The target is bacterial peptide methionine sulfoxide reductase MsrA.

Target sequence: MEKATFAGGCFWCMVTPFEEQPGIEGIVSGYTGGHVDNPTYEQVKTGTSGHYEVVEITFDPAQFTYERLLELYWIQTDPTDDGGQFQDRGQQYAPAIFYHTEEQRVKAEQSRDALAASGKFKQPIVTKILPADVFYPAEDYHQDYHKKNPAHYKADRKQSGRDEFIDQTWTS

Starting minibinder sequence: ESFEARLRRNLRRLNGPRQGERIARFIAENPEILRVFASQEGRPDFSRSPAFNEAFETVARRLNLSSEAAMDARDALFRLMQ

Structure prediction before any mutation:
């Protein structure tokens, strides 16, 4: 099993793109990349802890490759926006890839370079590629929101503009 | 201090004074929801309770809460109910 860590805005929204893929063993919403040990939700929401909202994915690379995870990740985010993602503003919602191995770093950088070269975006790609750091799971009451409150999750996701952005950017 | 007063304070702290007051007023105006939240006080796994989540979804949907506002409200409710 291998781990992958992605920041792409609200970590409730970042679970569903990955969780039903074959070879995905688990996904935990949490915090990483900052300077506060054992952060609370309240500390992270200030935008001053340095922590990103992230998902940590445990996957079997024999069944689902890291490159495929990267493809899904790039679809989900506005990679030109480091002030937040969609309706969620603040450093904790900025896009980033946290690599766990040198191989992951190289693949992440190659995928970012390929995205930039594709001409799909008019502005520079600003998604950071950072070494993995201590991962802090978010509080239990923040896990699996899409299962606990599915109607609100769906309504908010539609209203946020994320799905419209994905459709406009990636659907021909 | 009453449960309702503690709830209003926690929501205002996390959601801000305007949004926190909106949420608190809605809950106060819907006593079935208030009773569900109050009934969860001291329960360690309330966030997995179907009754809690049904009540919370009603609040979040009726007030059209963003994800951030809903996360703030869940955190405020968690702190209150512990």
């Amino acid at each position: 099993m291998e781990k992958a860590t992605f920041a792409g805005g609200c970590f409730w929204c970042m679970v569903t793109p990955f969780e039903e893929q074959p070879g995905i063993e688990g996904i935990v919403s949490g915090y990483t990349g900052g300077h506060v040990d054992n952060p609370t939700y309240e500390q992270v929401k200030t935008g001053t802890s340095g922590h990103y909202e992230v998902v940590e994915i445990t996957f079997d690379p024999a069944q689902f490759t890291y490159e495929r995870l990267l493809e899904l990740y790039w679809i989900q985010t506005d990679p030109t926006d480091d002030g937040g993602q969609f309706q969620d503003r603040g450093q904790q919602y900025a896009p980033a890839i946290f690599y766990h191995t040198e191989e992951q770093r190289v693949k992440a950088e190659q995928s970012r370079d390929a995205l930039a070269a594709s001409g799909k975006f008019k502005q520079p790609i600003v998604t950071k590629i950072l070494p993995a750091d201590v991962f802090y799971p978010a509080e239990d009451y923040h896990q699996d929101y899409h299962k606990k409150n599915p109607a609100h999750y769906k309504a908010d996701r539609k209203q946020s503009g994320r799905d419209e952005f994905i459709d406009q950017t990636w659907t021909s | 201090e009453s449960f309702e007063a503690r709830l209003r304070r926690n929501l205002r702290r996390l959601n801000g004074p305007r949004q926190g007051e909106r949420i608190a007023r809605f809950i106060a105006e819907n006593p079935e929801i208030l009773r569900v939240f109050a009934s969860q006080e001291g329960r360690p796994d309330f966030s997995r309770s179907p009754a809690f989540n049904e009540a919370f979804e009603t609040v979040a949907r009726r007030l059209n809460l963003s994800s951030e506002a809903a996360m703030d409200a869940r955190d405020a409710l968690f702190r209150l109910m512990q």

All structures and binding outcomes here are computed predictions, and none has been measured in an experiment.

Problem: Binder loop residue S67 hydrogen bonds to target D156 through both backbone and side chain. How is predicted binding affected by S67->G?

Solution: Negatively, by a large margin, so the starting design remains the incumbent. The variant cannot be placed reliably on the target. Glycine removes the hydroxyl and adds flexibility, which this loop may not tolerate without other changes.

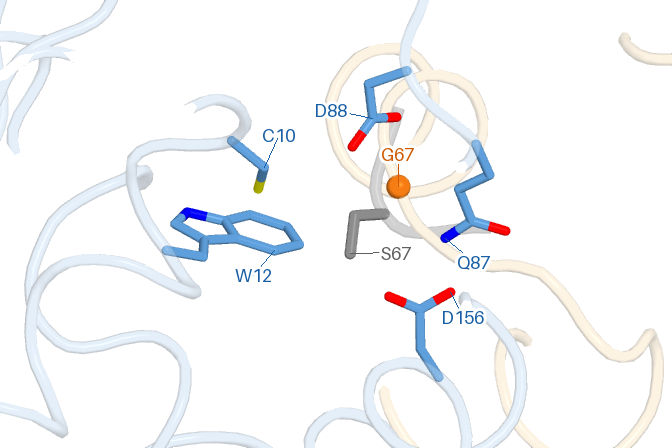
S67->G is overlaid near target C10, W12, Q87, D88 and D156, with the old side chain gray, the new residue orange and target residues blue. In every panel, a dashed line is a polar contact in that particular model; the description keeps to bonds found in a majority of the models.

Problem: Binder L14 rests against target Y41 and E42, S67 bonds to target D156, and F78 lies on target Y141. What is the predicted binding outcome of L14->K + S67->L + F78->L?

Solution: A large reduction, and the incumbent stays. None of the new residues holds a lasting contact, and binder R13, S47 and N64 lose their polar links to target E42, D140 and Q159. The damage cannot be assigned to any one mutation.

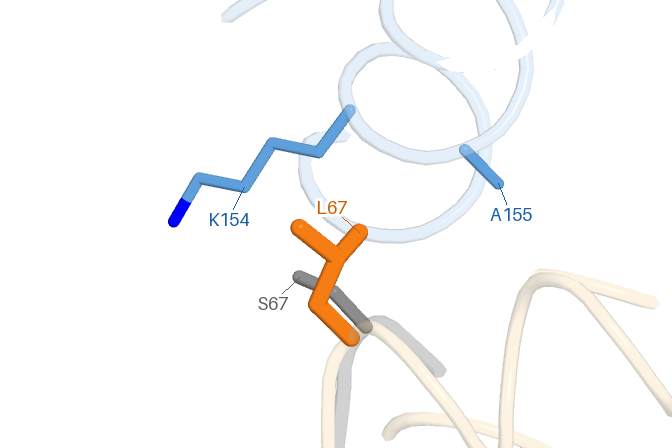
S67->L is shown with the binders superimposed, near target K154 and A155.

Problem: Binder R61, in helix 4, leans on target A151 and H152. Does R61->L make a better or a worse predicted binder?

Solution: A better one, and it becomes the incumbent. Leucine touches the same residues. This contact probably needs only nonpolar surface, which leucine supplies without arginine's charge and flexibility.

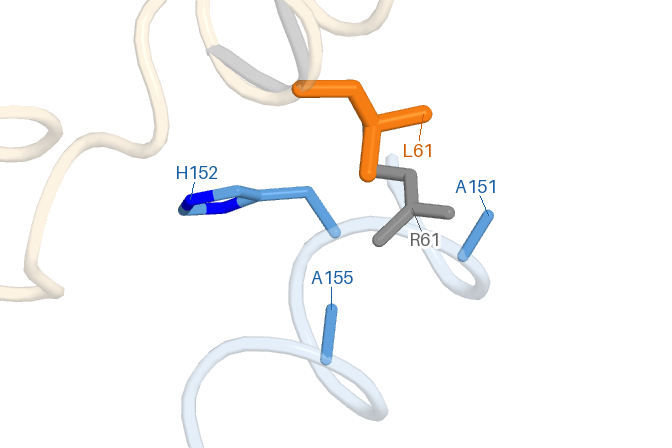
R61->L is shown beside target A151, H152 and A155.

Problem: Binder loop residue N64 hydrogen bonds to target Q159. Where does the N64->D variant stand relative to the incumbent in predicted binding?

Solution: Behind it, so N64 stays. The hydrogen bond survives and binder F46 gains contact with target Y141, so the contacts do not explain the drop. An added negative charge may be unwelcome in the region of target D156.

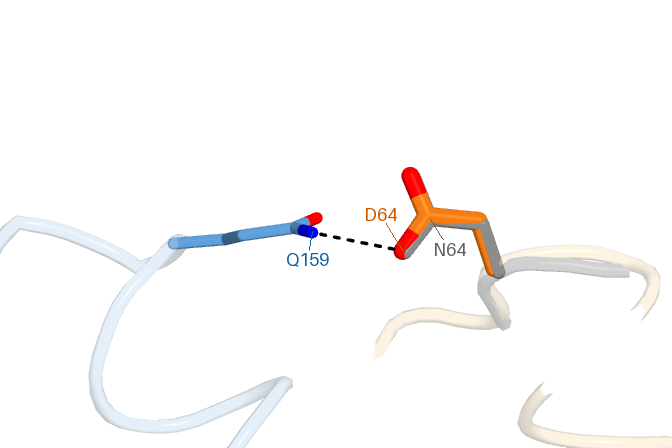
N64->D is shown beside target Q159.

Problem: Binder F78, in helix 5, sets its ring against target Y141. Does F78->G sacrifice predicted binding strength?

Solution: No, predicted strength improves, and G78 is carried forward. Glycine only grazes Y141, but binder F46 now meets that ring. Binder S47 gains a hydrogen bond to target K148 and R13 settles against target E42, while M71 loses target H142. Removing the bulky ring may let the neighboring binder loop seat better.

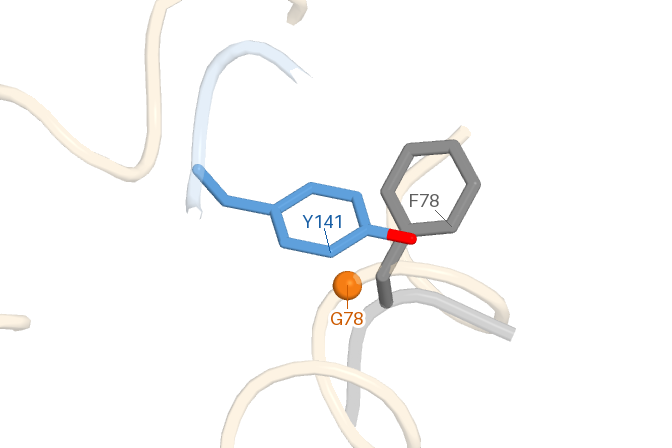
F78->G is shown beside target Y141.

Problem: Binder loop residue S66 only brushes target Q87, H152 and D156. Is S66->Y bad news for predicted binding?

Solution: Yes, predicted binding suffers greatly, and the incumbent is unchanged. No dependable bound arrangement emerges, leaving no contacts to interpret. Perhaps the binder, as otherwise built here, cannot accommodate so large a ring.

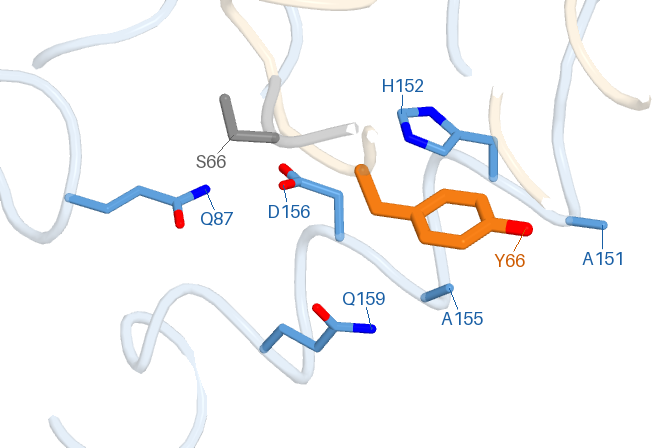
S66->Y is overlaid near target Q87, H152, A155, D156 and Q159.

Problem: Binder D72, in helix 5, sits against target Y41 and K45, with a hydrogen bond to the first and a salt bridge to the second. How does D72->N affect modelled binding?

Solution: Hardly at all, and the incumbent keeps D72. Asparagine gives up the salt bridge but preserves the hydrogen bond and its own packing. This suggests that shape and hydrogen bonding matter more here than charge.

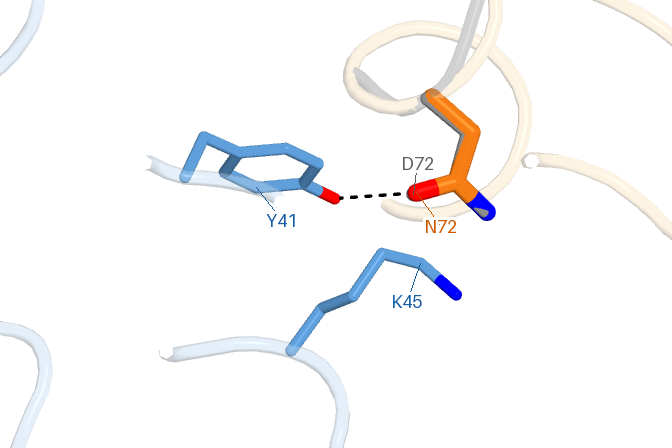
D72->N is shown beside target Y41 and K45.

Problem: Binder E57, in helix 4, lies along target N149, A151 and H152. Its backbone bonds to N149, and its side chain to the backbone of the other two. What is the computed binding outcome of E57->R?

Solution: A large reduction, so E57 stays. The variant has no trustworthy placement. A likely reason is that glutamate accepts hydrogen bonds from backbone amides at the start of a target helix, a job that positively charged arginine cannot do.

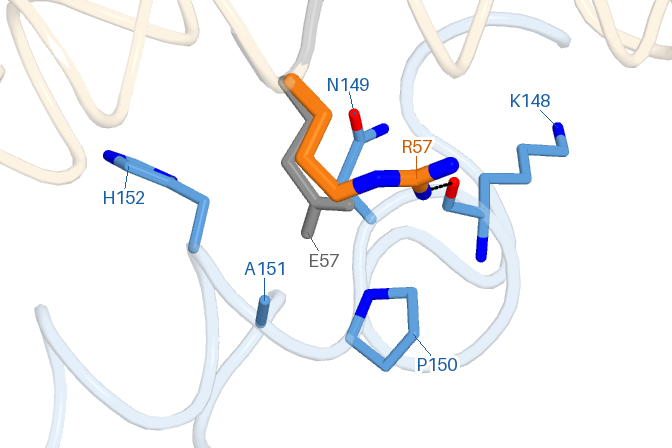
E57->R is shown beside target K148, N149, P150, A151 and H152.

Problem: Binder M71, in helix 5, nestles among target C10, F11, W12, Y41 and Y93. Is M71->Y expected to give a better or a worse binder?

Solution: A far worse one, and M71 is retained. Tyrosine still occupies the pocket, trading target Y93 for H142 and hydrogen bonding to the W12 backbone. However, binder R13, L14 and E57 lose packing against target E42, Y41 and H152, respectively. The rigid ring may fit only by shifting the rest of the binder, whereas methionine can bend.

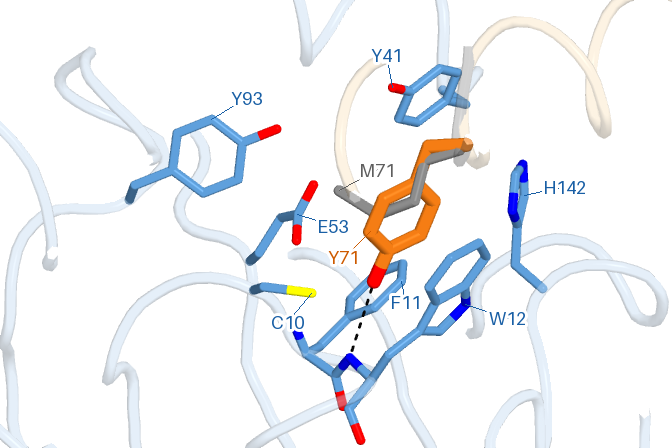
M71->Y is shown among target C10, F11, W12, Y41, Y93 and H142.

Problem: Binder N64 bonds to target Q159, and A70 touches target W12. Binder D75 rests on target Y41 and Y141 and hydrogen bonds to Y141 and H142, close to the like-charged E139. Where does N64->R + A70->I + D75->I stand against the incumbent in predicted binding?

Solution: Far behind, and none of it is kept. No reliable complex is predicted. Isoleucine could crowd W12 from position 70 and cannot make aspartate's hydrogen bonds at position 75, but these effects cannot be separated from each other or from N64->R.

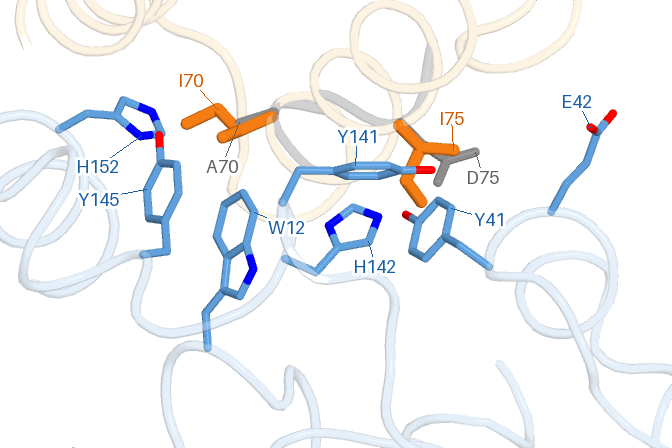
D75->I and A70->I are overlaid near target W12, Y41, Y141 and H142.

Problem: Binder L61 contacts target A151 and H152, and D72 engages target Y41 and K45. Binder R74 lies across target W12 and Y145 and bonds to the Y141 backbone, near the positive K148. Does L61->P + D72->N + R74->K sacrifice expected binding strength?

Solution: Yes, much predicted strength is lost, and the incumbent holds. The variant finds no convincing position. Since D72->N is neutral alone, suspicion falls on proline disrupting helix 4, although the lysine may contribute.

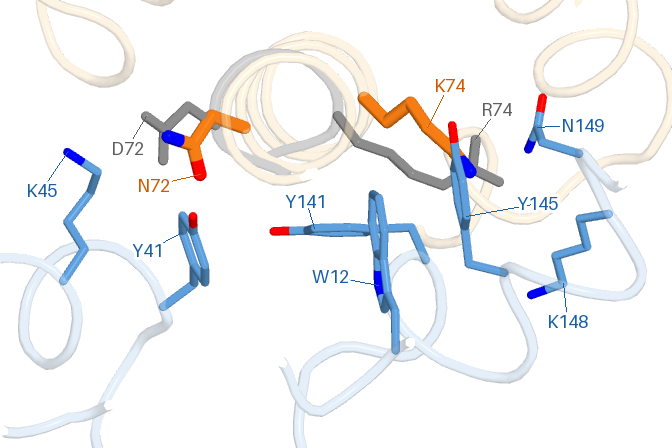
R74->K and D72->N are overlaid near target W12, Y41, K45, Y141, Y145 and K148.

Problem: Binder E68, early in helix 5, touches target Y93 and sits near the similarly negative target D88. Is E68->A bad news for modelled binding?

Solution: No, it is neutral news, and the incumbent keeps E68. The alanine's backbone hydrogen bonds to D88, while binder S67 and M71 gain contacts with target C10 and E53. These gains and the relief of repulsion may offset the lost Y93 contact.

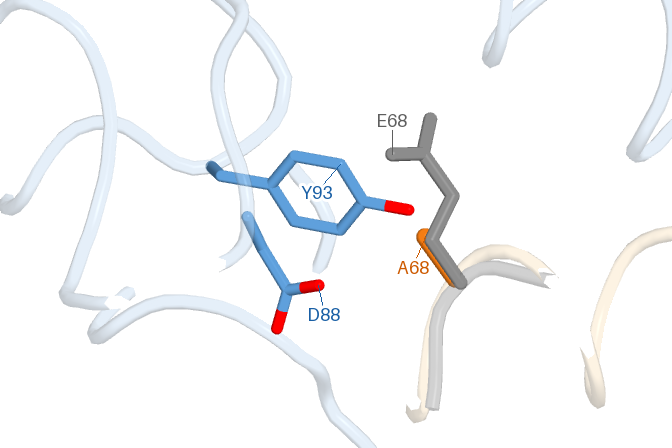
E68->A is shown beside target D88 and Y93.

Problem: Binder R13, in helix 1, forms a salt bridge with target E42, E57 grips the target backbone at A151 and H152, and E68 touches target Y93. How is predicted binding affected by R13->V + E57->K + E68->D?

Solution: Very negatively, so the incumbent remains. The binder docks differently: V13 meets target H35, K57 has no stable partner, and D68 pairs with target R112 while contacting K128, I129 and L130. Charge reversal at position 57 is a plausible cause, given E57->R, but it is not isolated here.

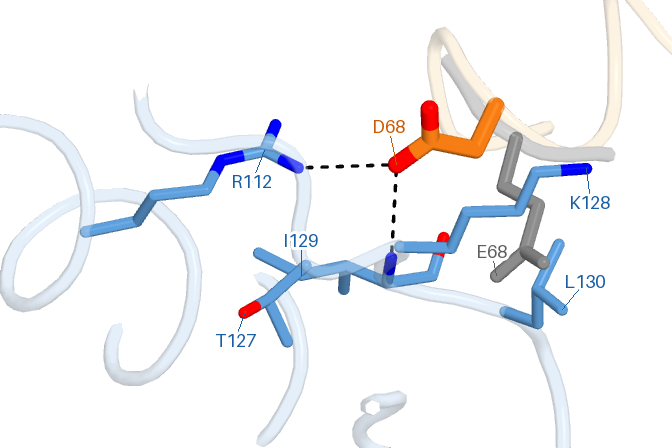
E68->D is shown with the binders superimposed, near target R112, K128, I129 and L130.

Problem: Binder L14 fits against target Y41, E42 and K45, with a backbone bond to K45. Binder R79 forms a salt bridge with target E42, and terminal Q82 skims target Y141. What is the predicted binding outcome of L14->F + R79->G + Q82->M?

Solution: A reduction, and the mutations are dropped. F14 retains only the E42 contact, while G79 and M82 have no persistent partner. Poorer packing in helix 1 and the missing salt bridge may both contribute.

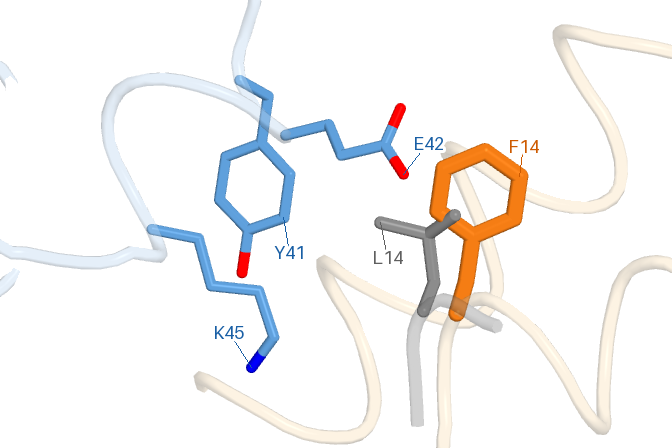
L14->F is shown beside target Y41, E42 and K45.

Problem: Binder S66 lightly touches target Q87, H152 and D156, and S67 hydrogen bonds to target D88 and D156. Binder R74 spans target W12 and Y145 and bonds to the Y141 backbone, near the like-charged K148. Does S66->Y + S67->G + R74->L make a better or a worse predicted binder?

Solution: A better one, which becomes the incumbent. Y66 lies against target A155, D156 and Q159, G67 keeps the backbone bond to D156, and L74 sits among target W12, Y141 and Y145. Both loop mutations do badly alone, so their effects depend on context. Glycine may let the loop position the tyrosine, and leucine may suit the aromatic patch while removing repulsion with K148, but no variant isolates either explanation.

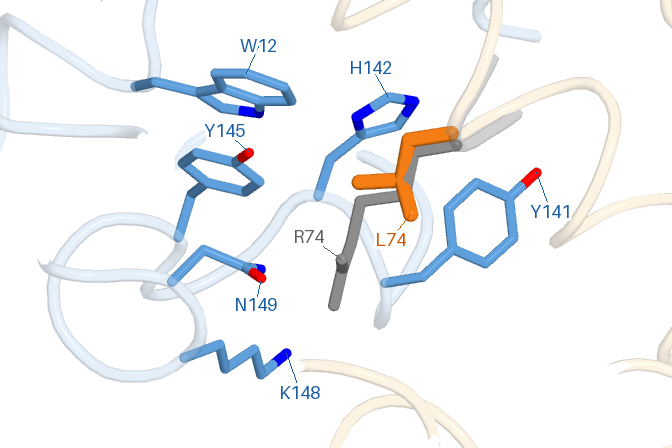
R74->L is shown among target W12, Y141, H142, Y145 and K148.

The best design overall carries R61->L + S66->Y + S67->G + R74->L + F78->G and is predicted to bind far better than the start.

Final sequence: ESFEARLRRNLRRLNGPRQGERIARFIAENPEILRVFASQEGRPDFSRSPAFNEAFETVALRLNLYGEAAMDALDALGRLMQ

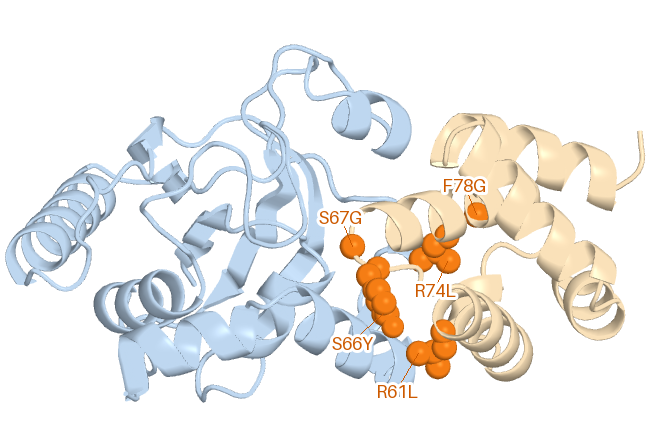
The whole final complex is shown with the target pale blue, the binder pale orange and side chains that differ from the start as orange spheres.

The predictions favor a binder whose helix 5 meets the target's aromatic residues with aliphatic side chains: flexible M71 in the pocket of C10, W12, Y41 and Y93, with small A70 and L74 against W12 in the best design. Polar binder residues flank these, with D75 bonding to target Y141 and H142, and either aspartate or asparagine at position 72 bonding to Y41.

On helix 4, they favor glutamate at 57 for the target backbone at A151 and H152, and leucine at 61. In the following loop they prefer neutral N64 to aspartate, and support Y66 and G67 only as a set with L74. Glycine outranks phenylalanine at 78, position 68 tolerates alanine, and the best design keeps R13, L14 and R79 at the interface edge.

The changes they disfavor are a positive charge at 57, tyrosine at 71, either Y66 or G67 introduced alone and, less certainly, proline in helix 4 or isoleucine at 70 and 75.